# Nanobody replacements against the flagellar protein FlgN

A histidine sits among leucines and arginines on a helical face of the target, flagellar protein FlgN from Alphaproteobacteria. The binder is a nanobody (VHH).

Target sequence: MNDALKTVELLERLFDLERHAIRTGVFAALTDLAARKEELADGLEGAPAEALERLRARAQGNQRLLAAALKGVRAAQRRLDLITRASRSLSSYDALGRARTVASGGPKVERRA

Starting binder: EVQLVESGGGVVQPGRSLRLSCAASGFSISFYLMHWVRQAPGKGLEWIGWIYVFDITYYNPSLKSLVTISRDDSTNTLYLQMNSLRAEDTAIYYCARTDLDKDRYEPDYWGKGTLVTVSS

Modelled complex:
């Protein structure tokens, strides 16, 4: 029983990391996250029904979030293809670079200079 | 109170390795998304990678072969191992924290940074 509750907590944290990865465009991490979640699933035996419903809700929410994010990425990729044909300019390097640009709401430390 | 203190910077020759430390106080690093970020002179912030529960890590692909992020939960310390250092690795290196339980995805606390200079 205590192991099942600990497993629920760890899975909730992994779903929160998954949500972060989807929102910031770090899609390469999703495979590792899925593997970790599968490893923990065996530890859910005996978990309270309410805890299992919370995990199911998180999983469903992340699936919807991922589907929406993938639609947006495909649309952006089509627009980028059109611009590239017209200008030959290189605009992006990888998904991490794009995600980093979108998530650059951190402190503005460009004090230089 | 939450504090992050980086150390281990200094002048190092190209080709050498260096390990930076980030000592955390006021919270347990094992429950937060911890980042390393650097800023080269005259440049913007460059994200290096993060580490989370179960030591799950993810790295900036351009740096993945050169860096390793680890932590020691018993000393509440985050580490950045850098190998085969080059002049372009000269930067101020910061550690930062994100609380994934909040609705925010930006780090909420940053260290003061430690300067690494790679120079002959």
């Amino acid at each position: 029983m205590n192991d099942a509750l600990k497993t629920v907590e760890l899975l909730e944290r992994l779903f929160d990391l998954e949500r972060h990865a989807i929102r910031t465009g770090v899609f390469a991490a999703l495979t590792d996250l899925a593997a970790r979640k599968e490893e923990l699933a065996d530890g859910l035996e005996g978990a309270p029904a309410e805890a299992l419903e919370r995990l199911r809700a998180r999983a469903q929410g992340n699936q919807r979030l991922l589907a929406a994010a993938l639609k947006g990425v495909r649309a952006a990729q089509r627009r980028l293809d059109l611009i590239t044909r017209a200008s030959r300019s290189l605009s992006s390097y990888d998904a991490l670079g794009r995600a980093r640009t979108v998530a650059s709401g951190g402190p503005k430390v460009e004090r230089r200079a | 109170e939450v504090q992050l203190v980086e150390s281990g910077g200094g002048v190092v020759q190209p080709g050498r390795s260096l390990r930076l430390s980030c000592a955390a106080s006021g919270f347990s690093i094992s429950f937060y998304l911890m980042h390393w970020v650097r800023q080269a002179p005259g440049k913007g912030l460059e994200w290096i990678g993060w580490i989370y529960v179960f030591d799950i890590t993810y790295y900036n692909p351009s740096l993945k072969s050169l860096v390793t992020i680890s932590r020691d939960d018993s000393t509440n310390t985050l580490y950045l191992q850098m190998n085969s250092l080059r002049a372009e690795d000269t930067a101020i290196y910061y550690c930062a924290r994100t609380d994934l339980d909040k609705d925010r995805y930006e780090p909420d606390y940053w260290g003061k940074g430690t300067l690494v200079t790679v120079s002959s």

However plausible, all structures and outcomes here are computed, not measured. Each variant makes one replacement in the parent sequence, the best binder so far. Numbering runs sequentially along each chain, without an antibody scheme.

## Tryptophan in place of Tyr52

Q: Binder Tyr52, in CDR2, rests against target Arg13 and Leu17. How does tryptophan compare?

A: It ranks worse, and no reliable binding position emerges. The larger ring may not fit this space.

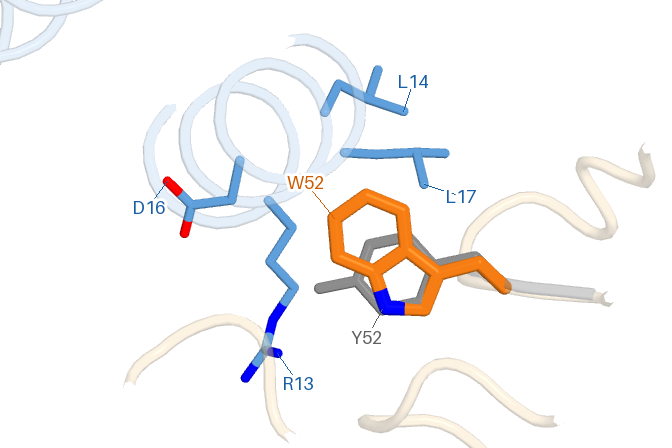
Tryptophan (orange) in place of Tyr52 (gray), overlaid on the parent pose, with target Arg13, Leu14, Asp16 and Leu17 (blue). Throughout, dashed lines are the polar contacts of just the one model drawn; some don't hold up in repeat predictions, and the text doesn't count them.

## Leucine in place of Trp50

Q: Binder Trp50, also in CDR2, lies against target Leu17 and Ala29. What does leucine do here?

A: The variant is a poorer predicted binder and cannot be placed with confidence. Leucine probably covers too little of this nonpolar patch.

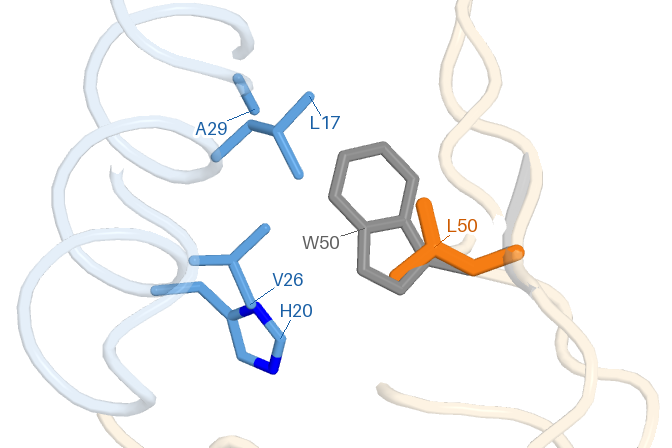
Leucine in place of Trp50, overlaid on the parent pose, with target Leu17, His20, Val26 and Ala29.

## Leucine in place of Phe54

Q: In CDR2, binder Phe54 meets target Leu10, Leu14, Arg36 and Leu40. How does leucine fare?

A: It is predicted to bind far better and enters the parent sequence. The binder shifts, gaining backbone hydrogen bonds between Leu54 and target Arg36 and between Tyr105 and target His20, while losing one between Phe31 and target Arg13. Removing the rigid ring may allow better seating.

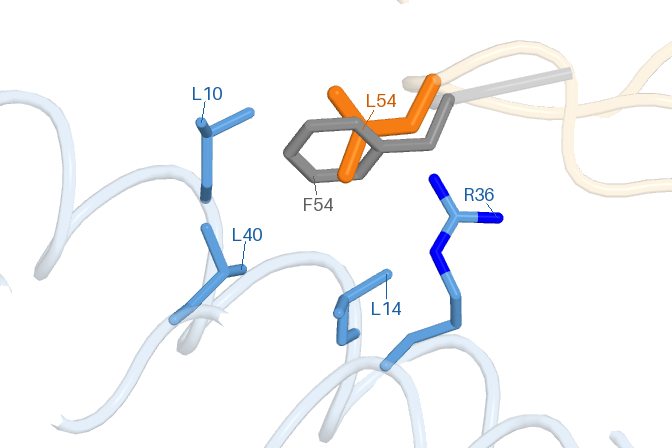
Leucine in place of Phe54, with target Leu10, Leu14, Arg36 and Leu40.

## Methionine in place of Trp50

Q: Binder Trp50 now leans on target Leu17. What happens with methionine?

A: The variant is inferior by the score. Methionine only grazes target Leu17 and His20, and the shifted binder's Tyr58 leaves target Val26 and Ala28. As with leucine, a smaller hydrophobic group seems unable to stand in for the broad ring.

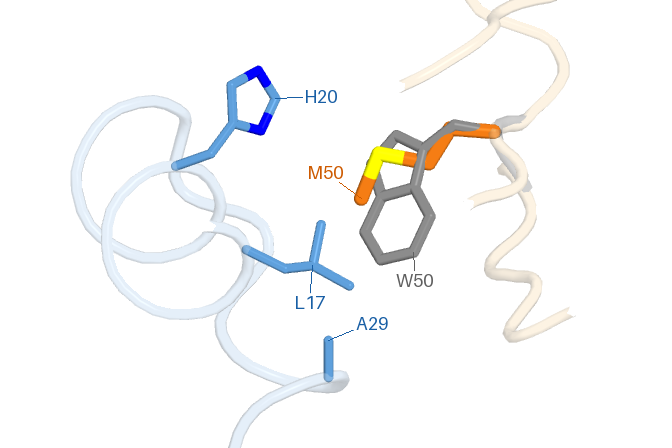
Methionine in place of Trp50, with target Leu17, His20 and Ala29.

## Leucine in place of Tyr52

Q: Binder Tyr52 still contacts target Arg13 and Leu17. What is the effect of leucine?

A: It ranks far worse, with no dependable pose. Since tryptophan also lost ground, tyrosine's particular shape or its hydroxyl probably matters.

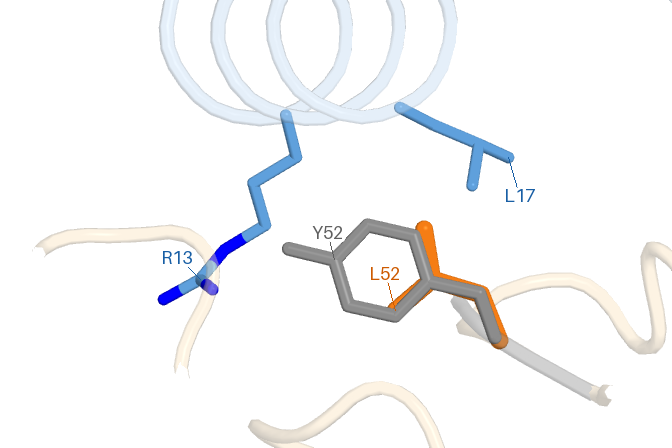
Leucine in place of Tyr52, overlaid on the parent pose, with target Arg13 and Leu17.

## Alanine in place of Tyr58

Q: Binder Tyr58, in CDR2, covers target Val26, Ala28 and Ala29. How does alanine compare?

A: The replacement is predicted to be advantageous and is carried forward. Alanine merely brushes target Val26 and Ala29, but binder Ile56 now reaches target Leu17. Less bulk here may let neighbouring residues settle closer.

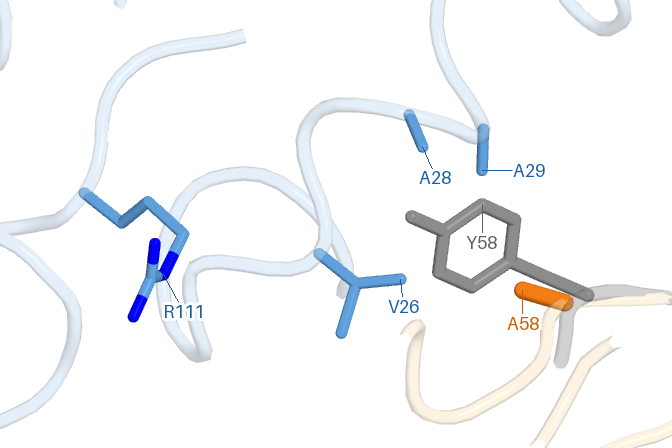
Alanine in place of Tyr58, with target Val26, Ala28, Ala29 and Arg111.

## Methionine in place of Leu54

Q: Binder Leu54 now touches target Leu10 and Leu14, with a backbone hydrogen bond to Arg36. What does methionine do?

A: It ranks about the same, so leucine stays. In a shifted pose, methionine keeps that bond and contacts target Leu14 and Leu40. Either nonaromatic chain appears to fit.

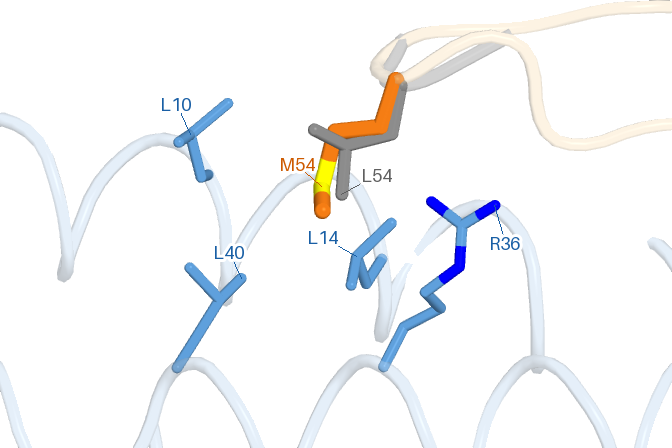
Methionine in place of Leu54, with target Leu10, Leu14, Arg36 and Leu40.

## Aspartate in place of Tyr105

Q: Binder Tyr105, in CDR3, lies against target Arg23 and shares a backbone hydrogen bond with His20. How does aspartate fare?

A: This variant is superior by the score and becomes the parent sequence. Aspartate contacts target His20, Arg23 and Thr24, hydrogen-bonding to the histidine and forming a salt bridge with the arginine. As the pose shifts, binder Asp101 also pairs with target Arg13. Complementary charges probably explain the gain.

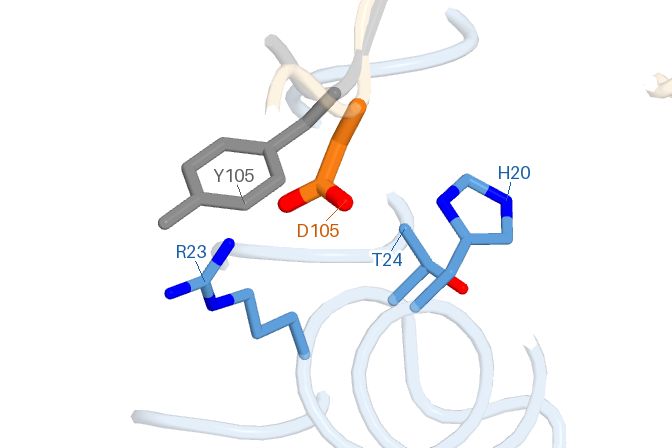
Aspartate in place of Tyr105, the old binder overlaid on the new pose, with target His20, Arg23 and Thr24.

## Leucine in place of Tyr52, with Ala58 and Asp105 present

Q: Binder Tyr52 now hydrogen-bonds to target Arg13 while resting on it and Leu17. What does leucine do in this setting?

A: Again it is predicted to bind far worse, and its placement is uncertain. Leucine offers neither a flat ring nor a hydroxyl, both plausibly useful beside arginine.

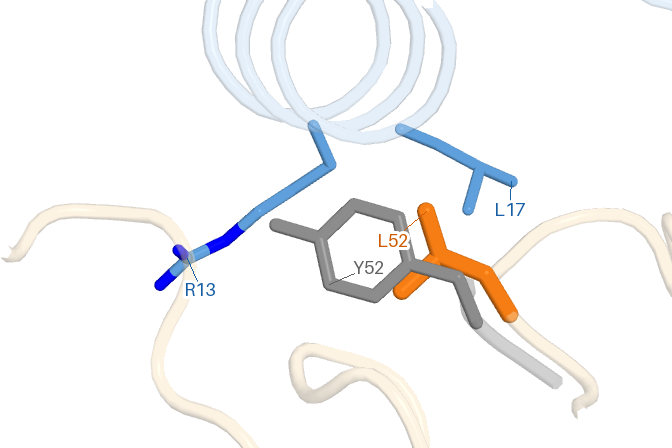
Leucine in place of Tyr52, with target Arg13 and Leu17.

## Leucine in place of Ala58

Q: Binder Ala58 makes only glancing contact with target Val26 and Ala29. How does leucine compare?

A: It ranks worse. Leucine presses against both, but the binder moves, losing Trp47's contact with target Val26 and Asp101's salt bridge to target Arg13. Like tyrosine, it may be too bulky for the best overall fit.

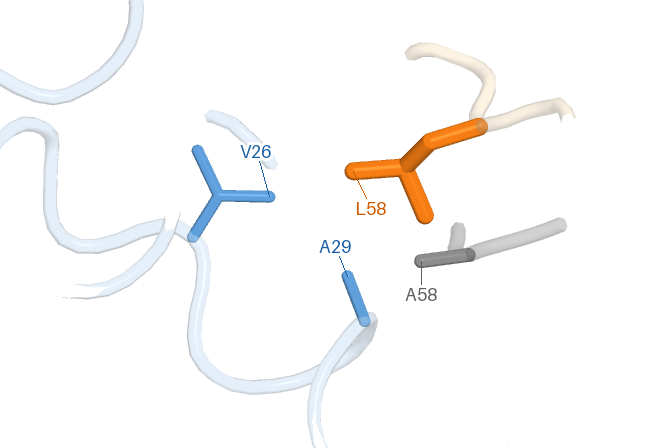
Leucine in place of Ala58, with target Val26 and Ala29.

## Aspartate in place of Phe31

Q: Binder Phe31, in CDR1, just skims target Arg13. What happens with aspartate?

A: The ranking is essentially unchanged, and phenylalanine stays. Aspartate also hardly reaches the arginine. The shifted binder gains a backbone hydrogen bond to it through Ser30 but loses Asp101's salt bridge, changes that may cancel.

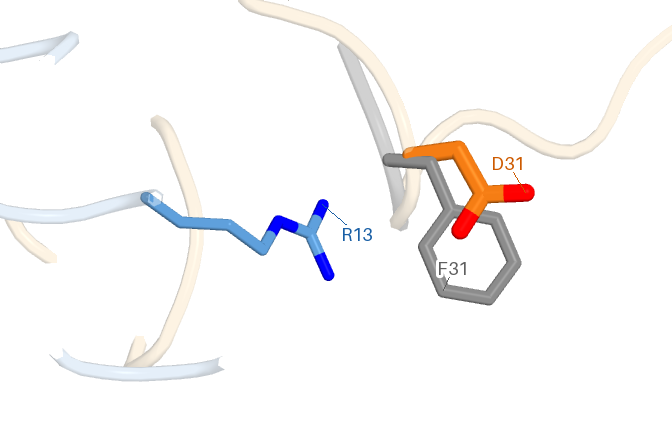
Aspartate in place of Phe31, with target Arg13.

## Lysine in place of Ile56

Q: In CDR2, binder Ile56 sits against target Leu17 and Arg36. How does lysine fare?

A: The variant is a far poorer predicted binder, lacking any convincing pose. A positive charge is probably costly between a nonpolar leucine and a positive arginine.

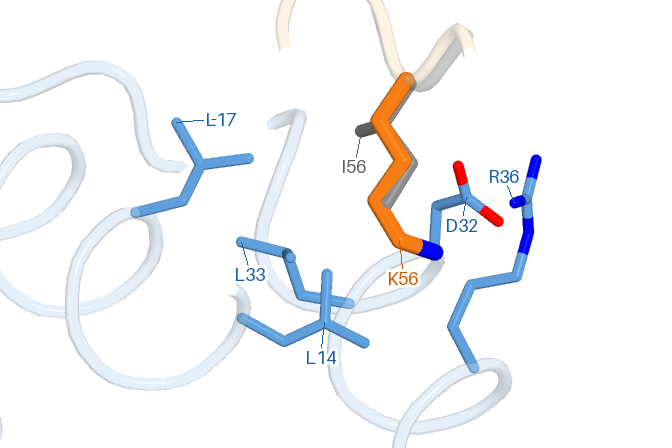
Lysine in place of Ile56, overlaid on the parent pose, with target Leu14, Leu17, Asp32, Leu33 and Arg36.

## Asparagine in place of Leu33

Q: The binder's Leu33, in CDR1, contacts target Leu17 and His20. What is the effect of asparagine?

A: It is predicted to be severely damaging. Asparagine hydrogen-bonds to target His20, but the binder shifts, separating Leu54 from target Leu14 and breaking Asp101's salt bridge to target Arg13. One polar bond apparently cannot repay the lost nonpolar packing.

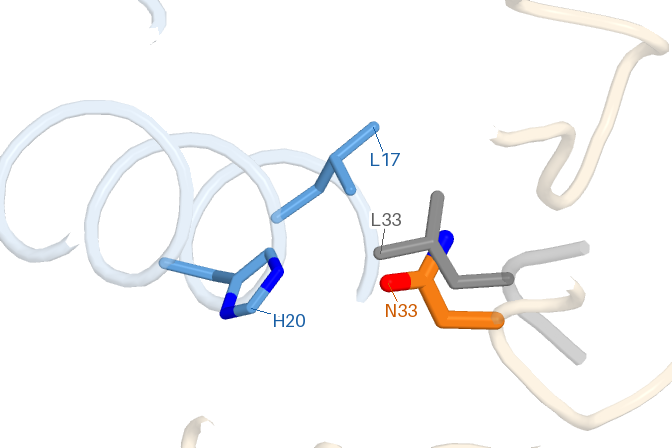
Asparagine in place of binder Leu33, with target Leu17 and His20.

## Alanine in place of Glu106

Q: Binder Glu106, in CDR3, has no consistent partner on the target. What does alanine do?

A: It ranks about level and is not kept. Although the pose moves, alanine finds no lasting contact either, suggesting that this position contributes little.

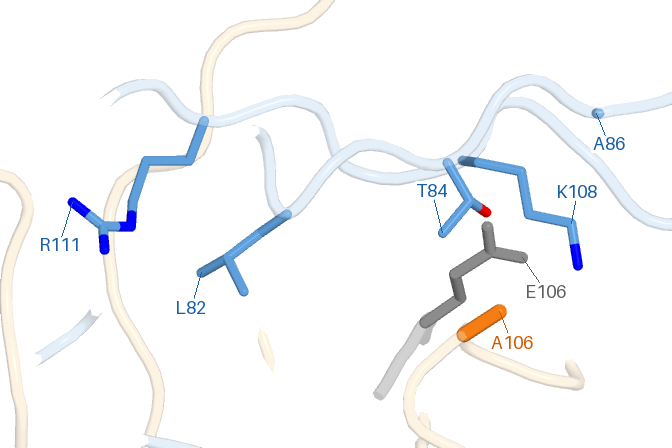
Alanine in place of Glu106, with target Leu82, Thr84, Ala86, Lys108 and Arg111.

## Threonine in place of Asp101

Q: Binder Asp101, in CDR3, forms a salt bridge with target Arg13 but lies near the target's negative Asp16. How does threonine compare?

A: It is predicted to be tolerated, without gain, so aspartate remains. Threonine scarcely contacts either residue, perhaps removing attraction and repulsion together. In the shifted binder, Trp47 meets target Leu96, Leu100 gains a backbone hydrogen bond with target Arg19, and Leu33 leaves target Leu17.

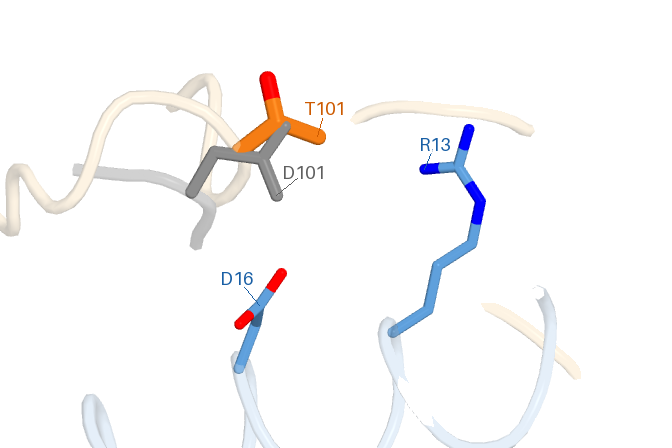
Threonine in place of Asp101, with target Arg13 and Asp16.

## Alanine in place of Asp103

Q: Binder Asp103, in CDR3, forms salt bridges with target Arg19 and Arg23. What happens with alanine?

A: The variant ranks about the same, and the parent sequence stands. The pose shifts, leaving alanine a backbone hydrogen bond with target Arg23. The contacts do not fully explain why losing the bridges costs so little.

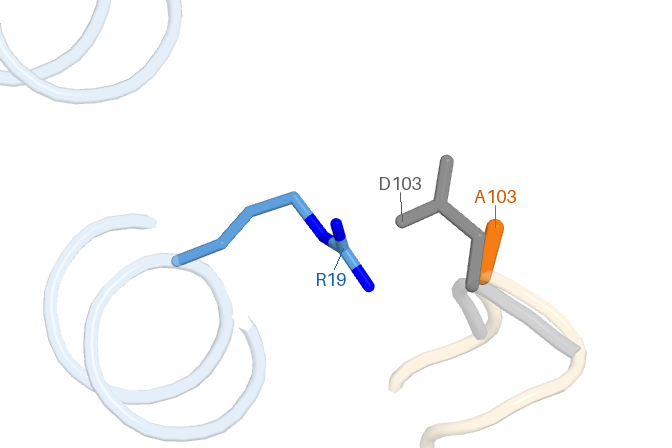
Alanine in place of Asp103, the old binder overlaid on the new pose, with target Arg19.

## The design with Leu54, Ala58 and Asp105

The best design has leucine in place of Phe54, alanine in place of Tyr58 and aspartate in place of Tyr105. It ranks far better than the start, and its interface is predicted with confidence.

Final binder: EVQLVESGGGVVQPGRSLRLSCAASGFSISFYLMHWVRQAPGKGLEWIGWIYVLDITAYNPSLKSLVTISRDDSTNTLYLQMNSLRAEDTAIYYCARTDLDKDRDEPDYWGKGTLVTVSS

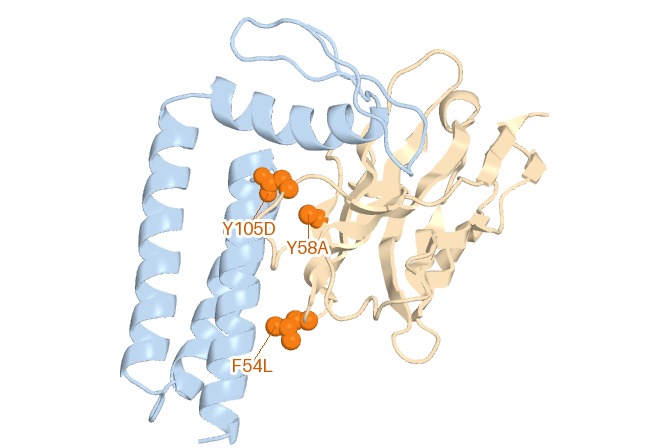
The final complex, with the target pale blue, the binder pale orange and the replaced side chains as orange spheres.

## What FlgN wants from a binder

The predictions favor a largely nonpolar core around target Leu17 and His20, built from binder Leu33, Trp50, Tyr52 and Ile56, alongside the untested Leu100. They prefer a broad ring at position 50 and tyrosine at 52, beside target Arg13.

Around that core, they favor leucine or methionine at binder position 54, a small side chain at 58, and aspartate at 105, facing target His20 and Arg23. Binder positions 31, 101, 103 and 106 each tolerate the one replacement tried.

The predicted choices to avoid in the binder are polar asparagine at 33, positive charge at 56, smaller chains at 50, leucine or tryptophan at 52, phenylalanine at 54 and bulk at 58.